The starting design is a nanobody set against a mostly helical face of its target, an NTP pyrophosphohydrolase MazG putative catalytic core domain-containing protein. Nothing here is measured in a lab: structures and outcomes alike are computer predictions.

Target sequence: MKEFDKNYKLLDEMYQDDYYPAFLVDKVKDELQKVIDLLESGETDIEVVQETLDEAVCGINDLQEEFDENDSEIETVARECIAANVAYILEWFNIPIDTEEAIRERDW

Starting binder: QVQLQESGGGLVQAGGSLRLSCAVSGIIVPDAYLYWYRQAPGKQRELVAIIFRDGETIYADSAKGRFTISRDNTKNTVYLQMDNLKPEDTAVYYCNAIRFFGTYWGQGTQVTVSS

Predicted complex (target, then binder):
């Protein structure tokens, strides 16, 4: 079993940009952490990993209203940041899911 | 079509330097997250360096202080400057680019450091 990269700063680009309220970025990070926690447990079944990704992405979908209420939005910059983080997590654990497929449930 | 092509690898003596290049086409380098990875025989591929879209960089512990990732937006190219090379740095080095619509890899360039 492999621990996730301790040097990787999850969602750093969003945390550094005041456009995104930090408490909401924390919630996005919590969704990604569910995927990391599964993978750290040793899970390698592609279907199980994809199901967890779908759940995490749906959780992020649900945050869009809160972003709007705080004068923010999950838009192009945030989309690229989240996708890059998902891609890095999957590469770290050697999970062969394409980035576009990994975030297929997104509505952002 | 997105293509990444590494060059600049070769044989070098311990203590020497090499500069790797990754020519990118099909996407614009400043719009992507850019990575260098390496893979030694019989080992898993491992991160070497990251450059974020805002120019911030992160290095693996094995690379800190010796390697520098950079980019030239006018040439749409990513670089890895490798100084004070050690035999342990012997590996195939891969360039990797990430956009929300895809993850792209080069074919790799061999770096061999002799003692």
């Amino acid at each position: 079993m492999k621990e996730f990269d301790k040097n990787y700063k999850l969602l750093d680009e969003m945390y550094q940009d005041d456009y995104y309220p930090a408490f909401l970025v924390d919630k996005v990070k919590d969704e990604l952490q569910k995927v990391i926690d599964l993978l750290e447990s040793g899970e390698t079944d592609i279907e199980v990993v994809q199901e967890t990704l779908d759940e995490a992405v749906c959780g992020i979908n649900d945050l869009q209203e809160e972003f709007d209420e705080n004068d923010s939005e999950i838009e192009t910059v945030a989309r690229e940041c989240i996708a890059a983080n998902v891609a890095y997590i999957l590469e770290w654990f050697n999970i062969p899911i394409d980035t576009e497929e990994a975030i297929r449930e997104r509505d952002w | 079509q997105v293509q990444l092509q590494e060059s600049g690898g070769g044989l070098v003596q311990a203590g020497g330097s090499l500069r790797l290049s990754c020519a990118v086409s099909g996407i614009i380098v400043p719009d992507a997250y850019l990575y260098w990875y390496r893979q030694a025989p019989g080992k898993q591929r491992e991160l070497v360096a990251i450059i974020f879209r805002d120019g911030e960089t992160i290095y693996a512990d094995s690379a800190k202080g010796r390697f520098t990732i950079s980019r030239d937006n006018t040439k749409n190219t990513v670089y890895l400057q490798m100084d004070n090379l050690k035999p342990e740095d012997t590996a195939v080095y891969y360039c990797n680019a990430i956009r929300f619509f895809g993850t792209y890899w080069g074919q790799g360039t061999q770096v061999t450091v002799s003692s």

Numbering runs sequentially along each chain, with no antibody scheme. The binder's Y33 (CDR1) and R53 (CDR2) meet target E13, while CDR3 lies against target R79, E80, A84 and A87. The framework joins in too, with binder R45 forming a salt bridge to target E91. Each round makes one swap in the parent sequence, the best design so far.

Round 1. Gain, loss or no change from D54N?

Result: A predicted gain. The CDR2 aspartate has no steady partner, whereas asparagine hydrogen bonds to target Q16, as binder E56 now does too. Shedding a negative charge near the target's acidic D12 and E13 may also help. D54N joins the parent sequence.

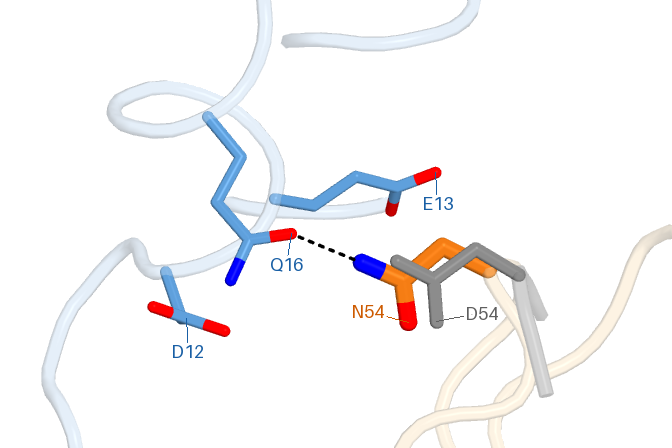
D54N beside target D12, E13 and Q16, with the old side chain gray, the new one orange and target residues blue. The close-ups each come from a single predicted structure, whose polar contacts are dashed; the discussion ignores those that don't recur across predictions.

Round 2. After F100D, how well does this binder bind?

Result: Probably about as well as before. The CDR3 phenylalanine rests against target R79, E80 and R106. Aspartate gives that up and puts a like charge near E80. New polar contacts elsewhere, including a salt bridge from binder R53 to target E80, may compensate. The swap is not kept.

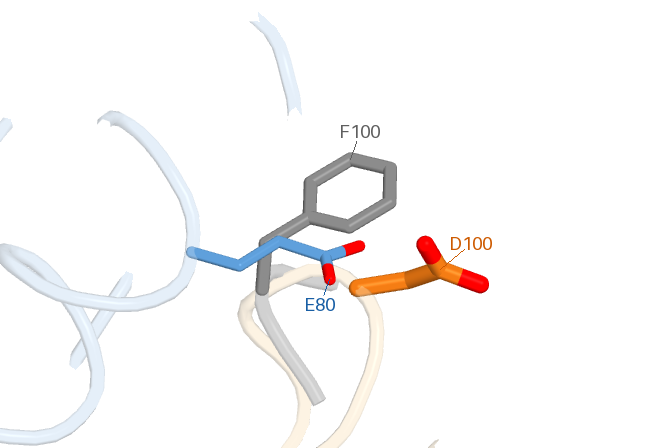
F100D near target E80, with the old binder laid onto the new pose.

Round 3. Would you expect I98L to help this binder engage the target?

Result: No, it is predicted to hinder engagement badly. In CDR3, isoleucine sits against target A84 and A87. With leucine, the binder finds no reliable placement. The two are similarly hydrophobic, so shape may be the issue. I98 stays.

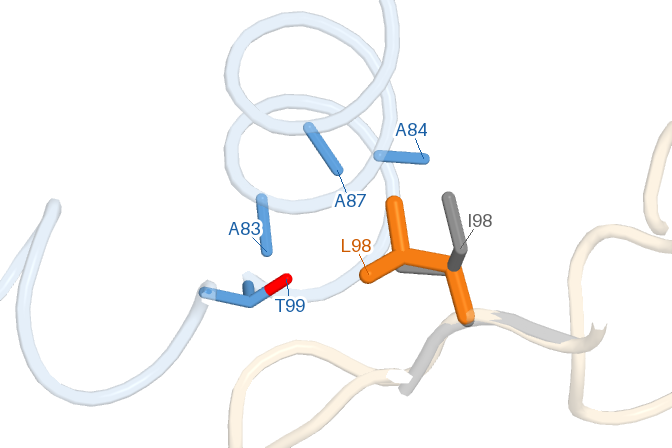
I98L laid onto the earlier pose, with target A83, A84, A87 and T99.

Round 4. If you tried I98F, what outcome for binding would you anticipate?

Result: A large predicted improvement. Phenylalanine keeps target A84 and A87 and also reaches E80, A83 and T99. The small alanine side chains plausibly leave a shallow surface that suits a flat ring. Nearby, binder F100 loses its packing while F101 settles against target R79 and A83. I98F is carried forward.

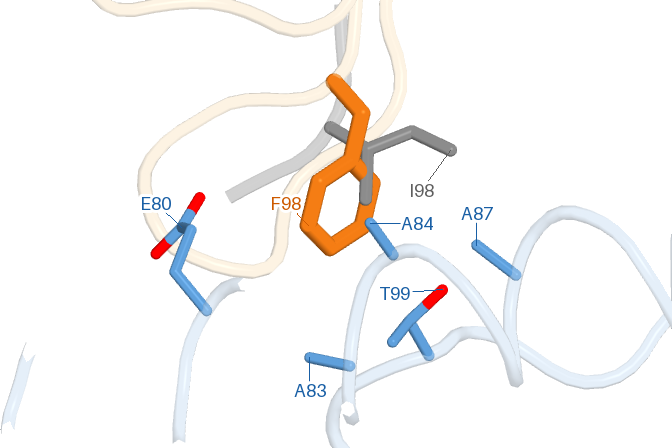
I98F with target E80, A83, A84, A87 and T99.

Round 5. Suppose R53N were introduced. What would happen to binding?

Result: It would probably weaken sharply. The CDR2 arginine forms a salt bridge with target E13 and lies along E80. Asparagine lacks both the charge and the reach, which may be why no dependable pose emerges. R53 stays.

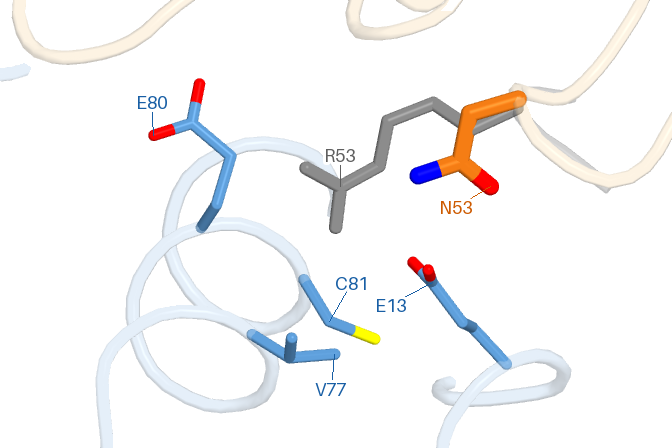
R53N laid onto the earlier pose, with target E13, V77, E80 and C81.

Round 6. Gain, loss or no change from I58Y?

Result: A large predicted loss. This CDR2 isoleucine nestles against target N7 and Y8. Tyrosine keeps N7 and adds a hydrogen bond to target D5, but leaves Y8, and binder F98 slips off target E80. The new bond seems a poor trade for that packing, and the swap is dropped.

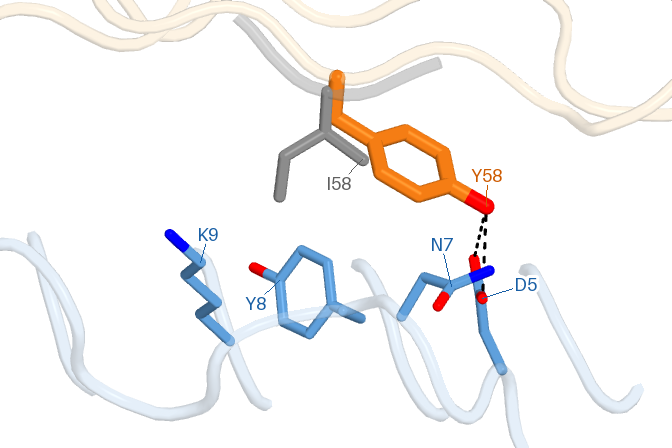
I58Y with target D5, N7, Y8 and K9.

Round 7. After Y33H, how well does this binder bind?

Result: Probably far less well. The CDR1 tyrosine hydrogen bonds to target E13 while leaning on E80 and A84. Histidine may be too short to do both jobs, and the modelled complex becomes uncertain. Y33 stays.

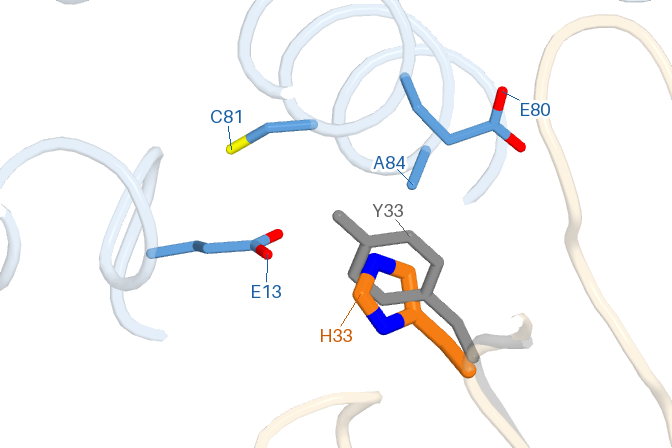
Y33H laid onto the earlier pose, with target E13, E80, C81 and A84.

Round 8. Would you expect F100L to help this binder engage the target?

Result: No, predicted engagement seems unaffected. In the current parent sequence, binder F100 holds target E80 only through a backbone hydrogen bond. Leucine preserves it, suggesting that the ring is dispensable. With nothing gained, the swap is set aside.

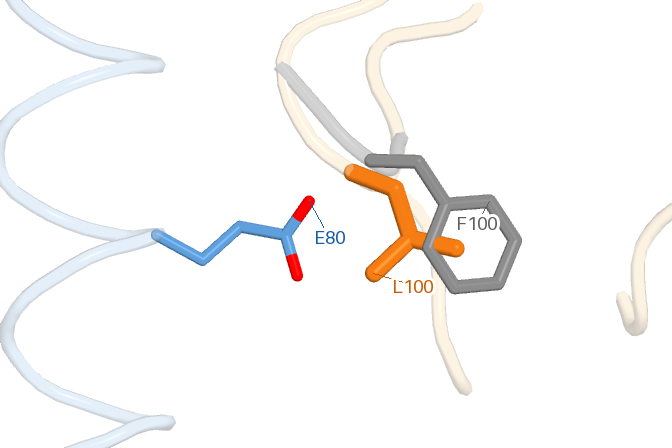
F100L beside target E80.

Round 9. If you tried F101T, what outcome for binding would you anticipate?

Result: A steep predicted decline. This CDR3 ring covers target R79 and A83, whereas the small, polar threonine makes no lasting contact. The binder shifts, and its Q44 loses a hydrogen bond to target N94, so the ring may help hold the whole pose. F101 stays.

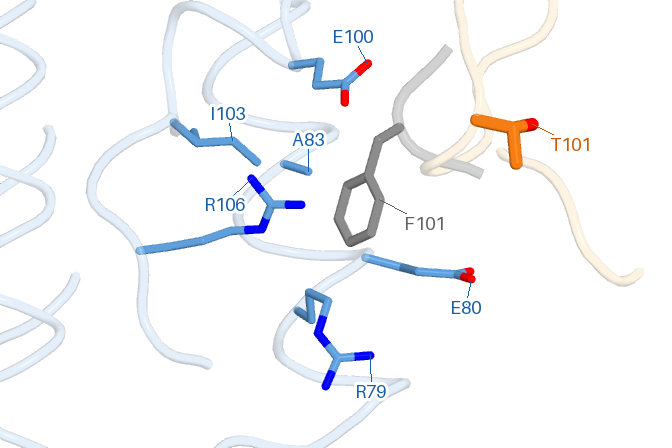
F101T with target R79, E80, A83, E100, I103 and R106.

Round 10. Suppose Y33P were introduced. What would happen to binding?

Result: It would probably weaken greatly. Proline cannot replace tyrosine's hydrogen bond to target E13 or its broad contact with E80 and A84, and it may distort CDR1. As with histidine, there is no convincing pose, and the parent sequence keeps Y33.

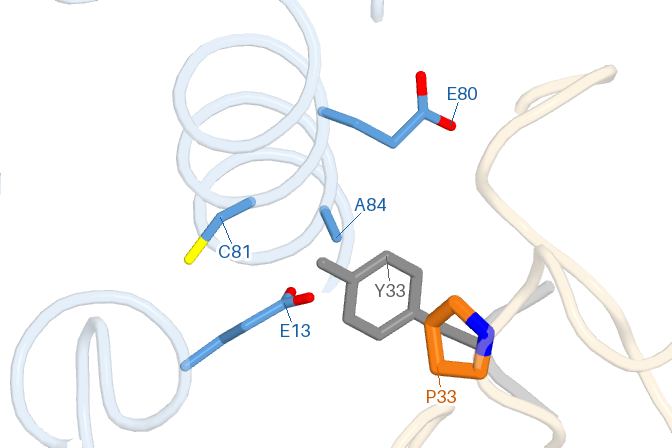
Y33P laid onto the earlier pose, with target E13, E80, C81 and A84.

Round 11. Gain, loss or no change from R53S?

Result: A predicted loss. Serine manages a hydrogen bond to target E13, but arginine's salt bridge and its packing against target E80 are gone. A long, positive side chain seems to suit this acidic patch, though the contacts don't show why asparagine fares worse than serine. R53 is retained.

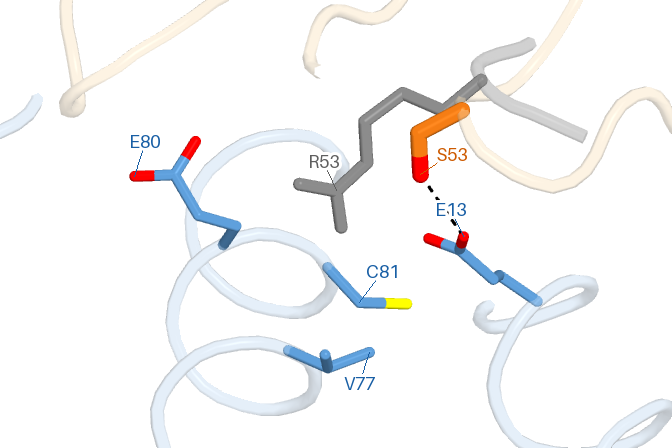
R53S with target E13, V77, E80 and C81.

Round 12. After Y59H, how well does this binder bind?

Result: Probably much less well. Both residues only graze target N7 from CDR2. Elsewhere, binder F98 loses touch with target E80 and binder R53 gains packing against target E13, but these small changes don't clearly explain so large a drop. Y59 stays.

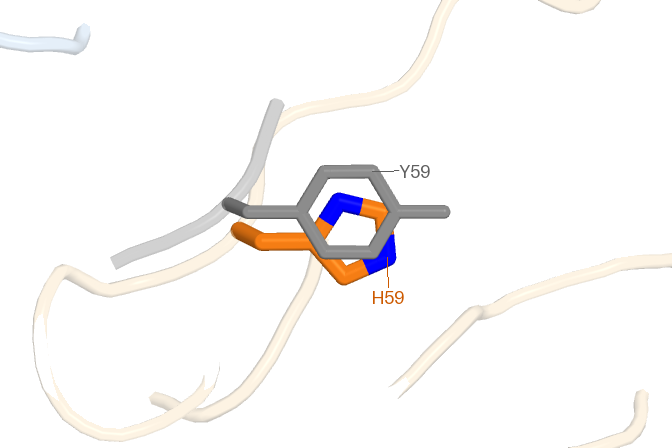
Y59H, with no target residue close enough to be drawn.

Round 13. Would you expect F100D to help the current parent sequence engage the target?

Result: Yes, it is predicted to help. Aspartate keeps the backbone hydrogen bond to target E80 despite their like charges, and binder Y59 gains a backbone hydrogen bond to target N7. The same swap is neutral in round 2, and the two parent sequences differ only by I98F. With F98 present, F100 has already lost its packing, so replacing it may cost less. F100D is carried forward.

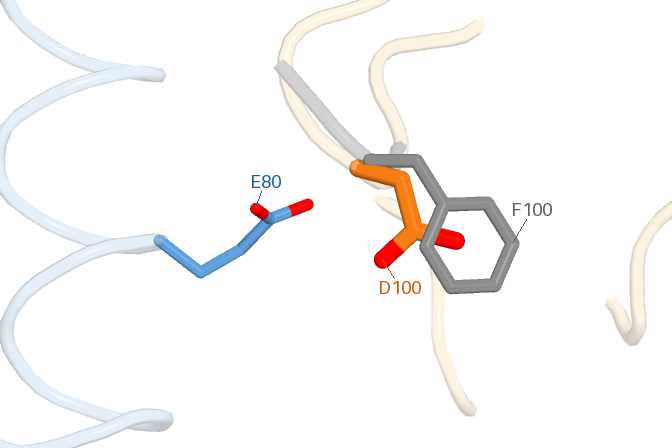
F100D beside target E80.

Round 14. If you tried F98V, what outcome for binding would you anticipate?

Result: A large predicted decline. Valine touches only target A84, giving up E80, A83, A87 and T99, and binder D100 loses its backbone bond to target E80. Like isoleucine and leucine, valine seems unable to match the ring's coverage. F98 stays.

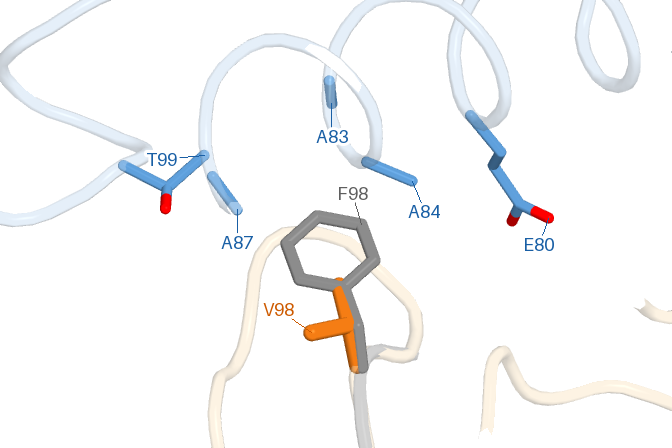
F98V with target E80, A83, A84, A87 and T99.

Round 15. Suppose I50F were introduced. What would happen to binding?

Result: It would probably weaken a great deal. This CDR2 isoleucine spans target Y8 and Y88. Phenylalanine keeps only Y8, and binder F52 loses its own contact with that tyrosine, suggesting that the extra bulk disrupts a snug fit. The swap is dropped.

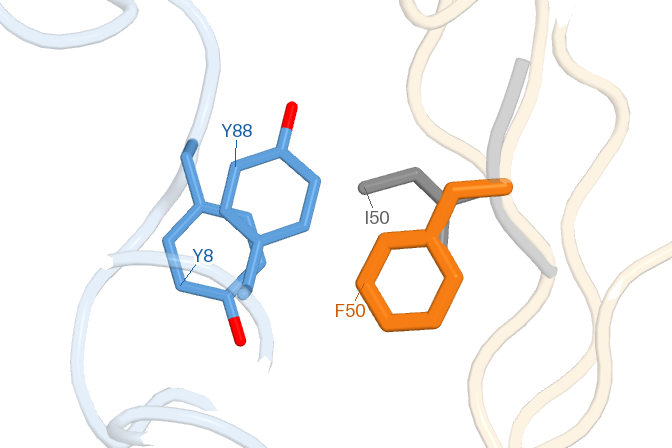
I50F with target Y8 and Y88.

Round 16. Gain, loss or no change from D100S?

Result: A large predicted loss. Serine removes the like charge beside target E80 and could in principle keep the backbone bond, yet no trustworthy pose appears. Since phenylalanine and leucine are tolerated here, losing the charge is not a sufficient explanation, and the contacts offer no other. D100 stays.

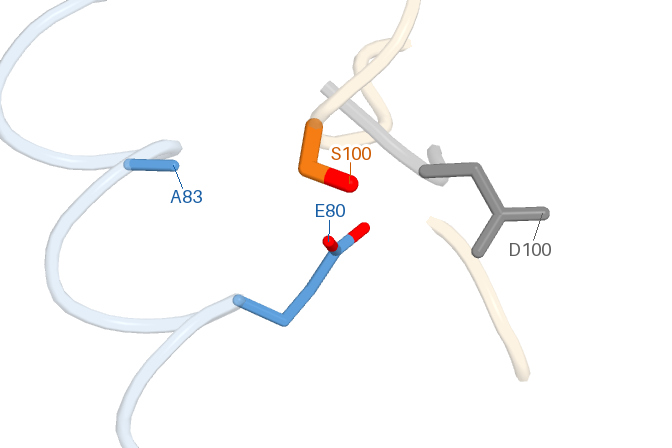
D100S laid onto the earlier pose, with target E80 and A83.

The best design overall carries D54N, I98F and F100D. Its interface is modelled with confidence, and it is predicted to bind far better than the starting design.

Final binder: QVQLQESGGGLVQAGGSLRLSCAVSGIIVPDAYLYWYRQAPGKQRELVAIIFRNGETIYADSAKGRFTISRDNTKNTVYLQMDNLKPEDTAVYYCNAFRDFGTYWGQGTQVTVSS

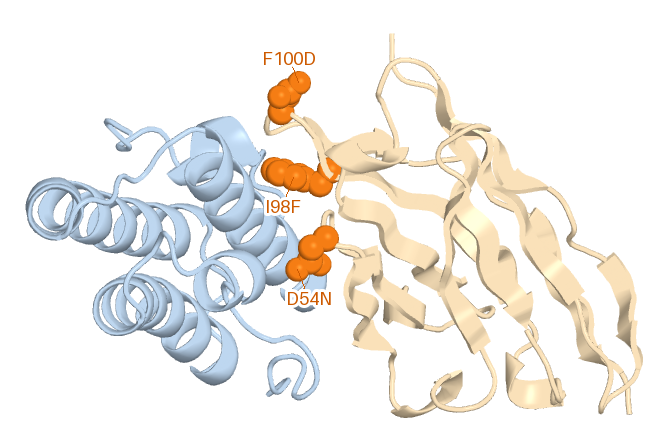
The whole final complex, with the target pale blue, the binder pale orange and the side chains that differ from the start as orange spheres.

So what does this target want from a binder? The predictions favor aromatic rings at binder positions 98 and 101, with F98 over the target's A83, A84 and A87, and F101 against its R79, A83, E100, I103 and R106. Around target E13, they favor a hydrogen-bonding tyrosine at binder position 33, a long, positive arginine at 53 and neutral asparagine over aspartate at 54. Isoleucines at binder positions 50 and 58 suit the surface around target Y8. The framework contacts with target Y88 and E91 appear in both the starting and final designs, though no swap tests them.

The predictions argue against shrinking binder residues 33, 53, 98 or 101, and against putting larger rings at 50 or 58. They also call for care where side chains seem to do little: tyrosine is preferred to histidine at 59, and once F98 is in place, aspartate does best of the residues tried at 100, while serine is the one to avoid.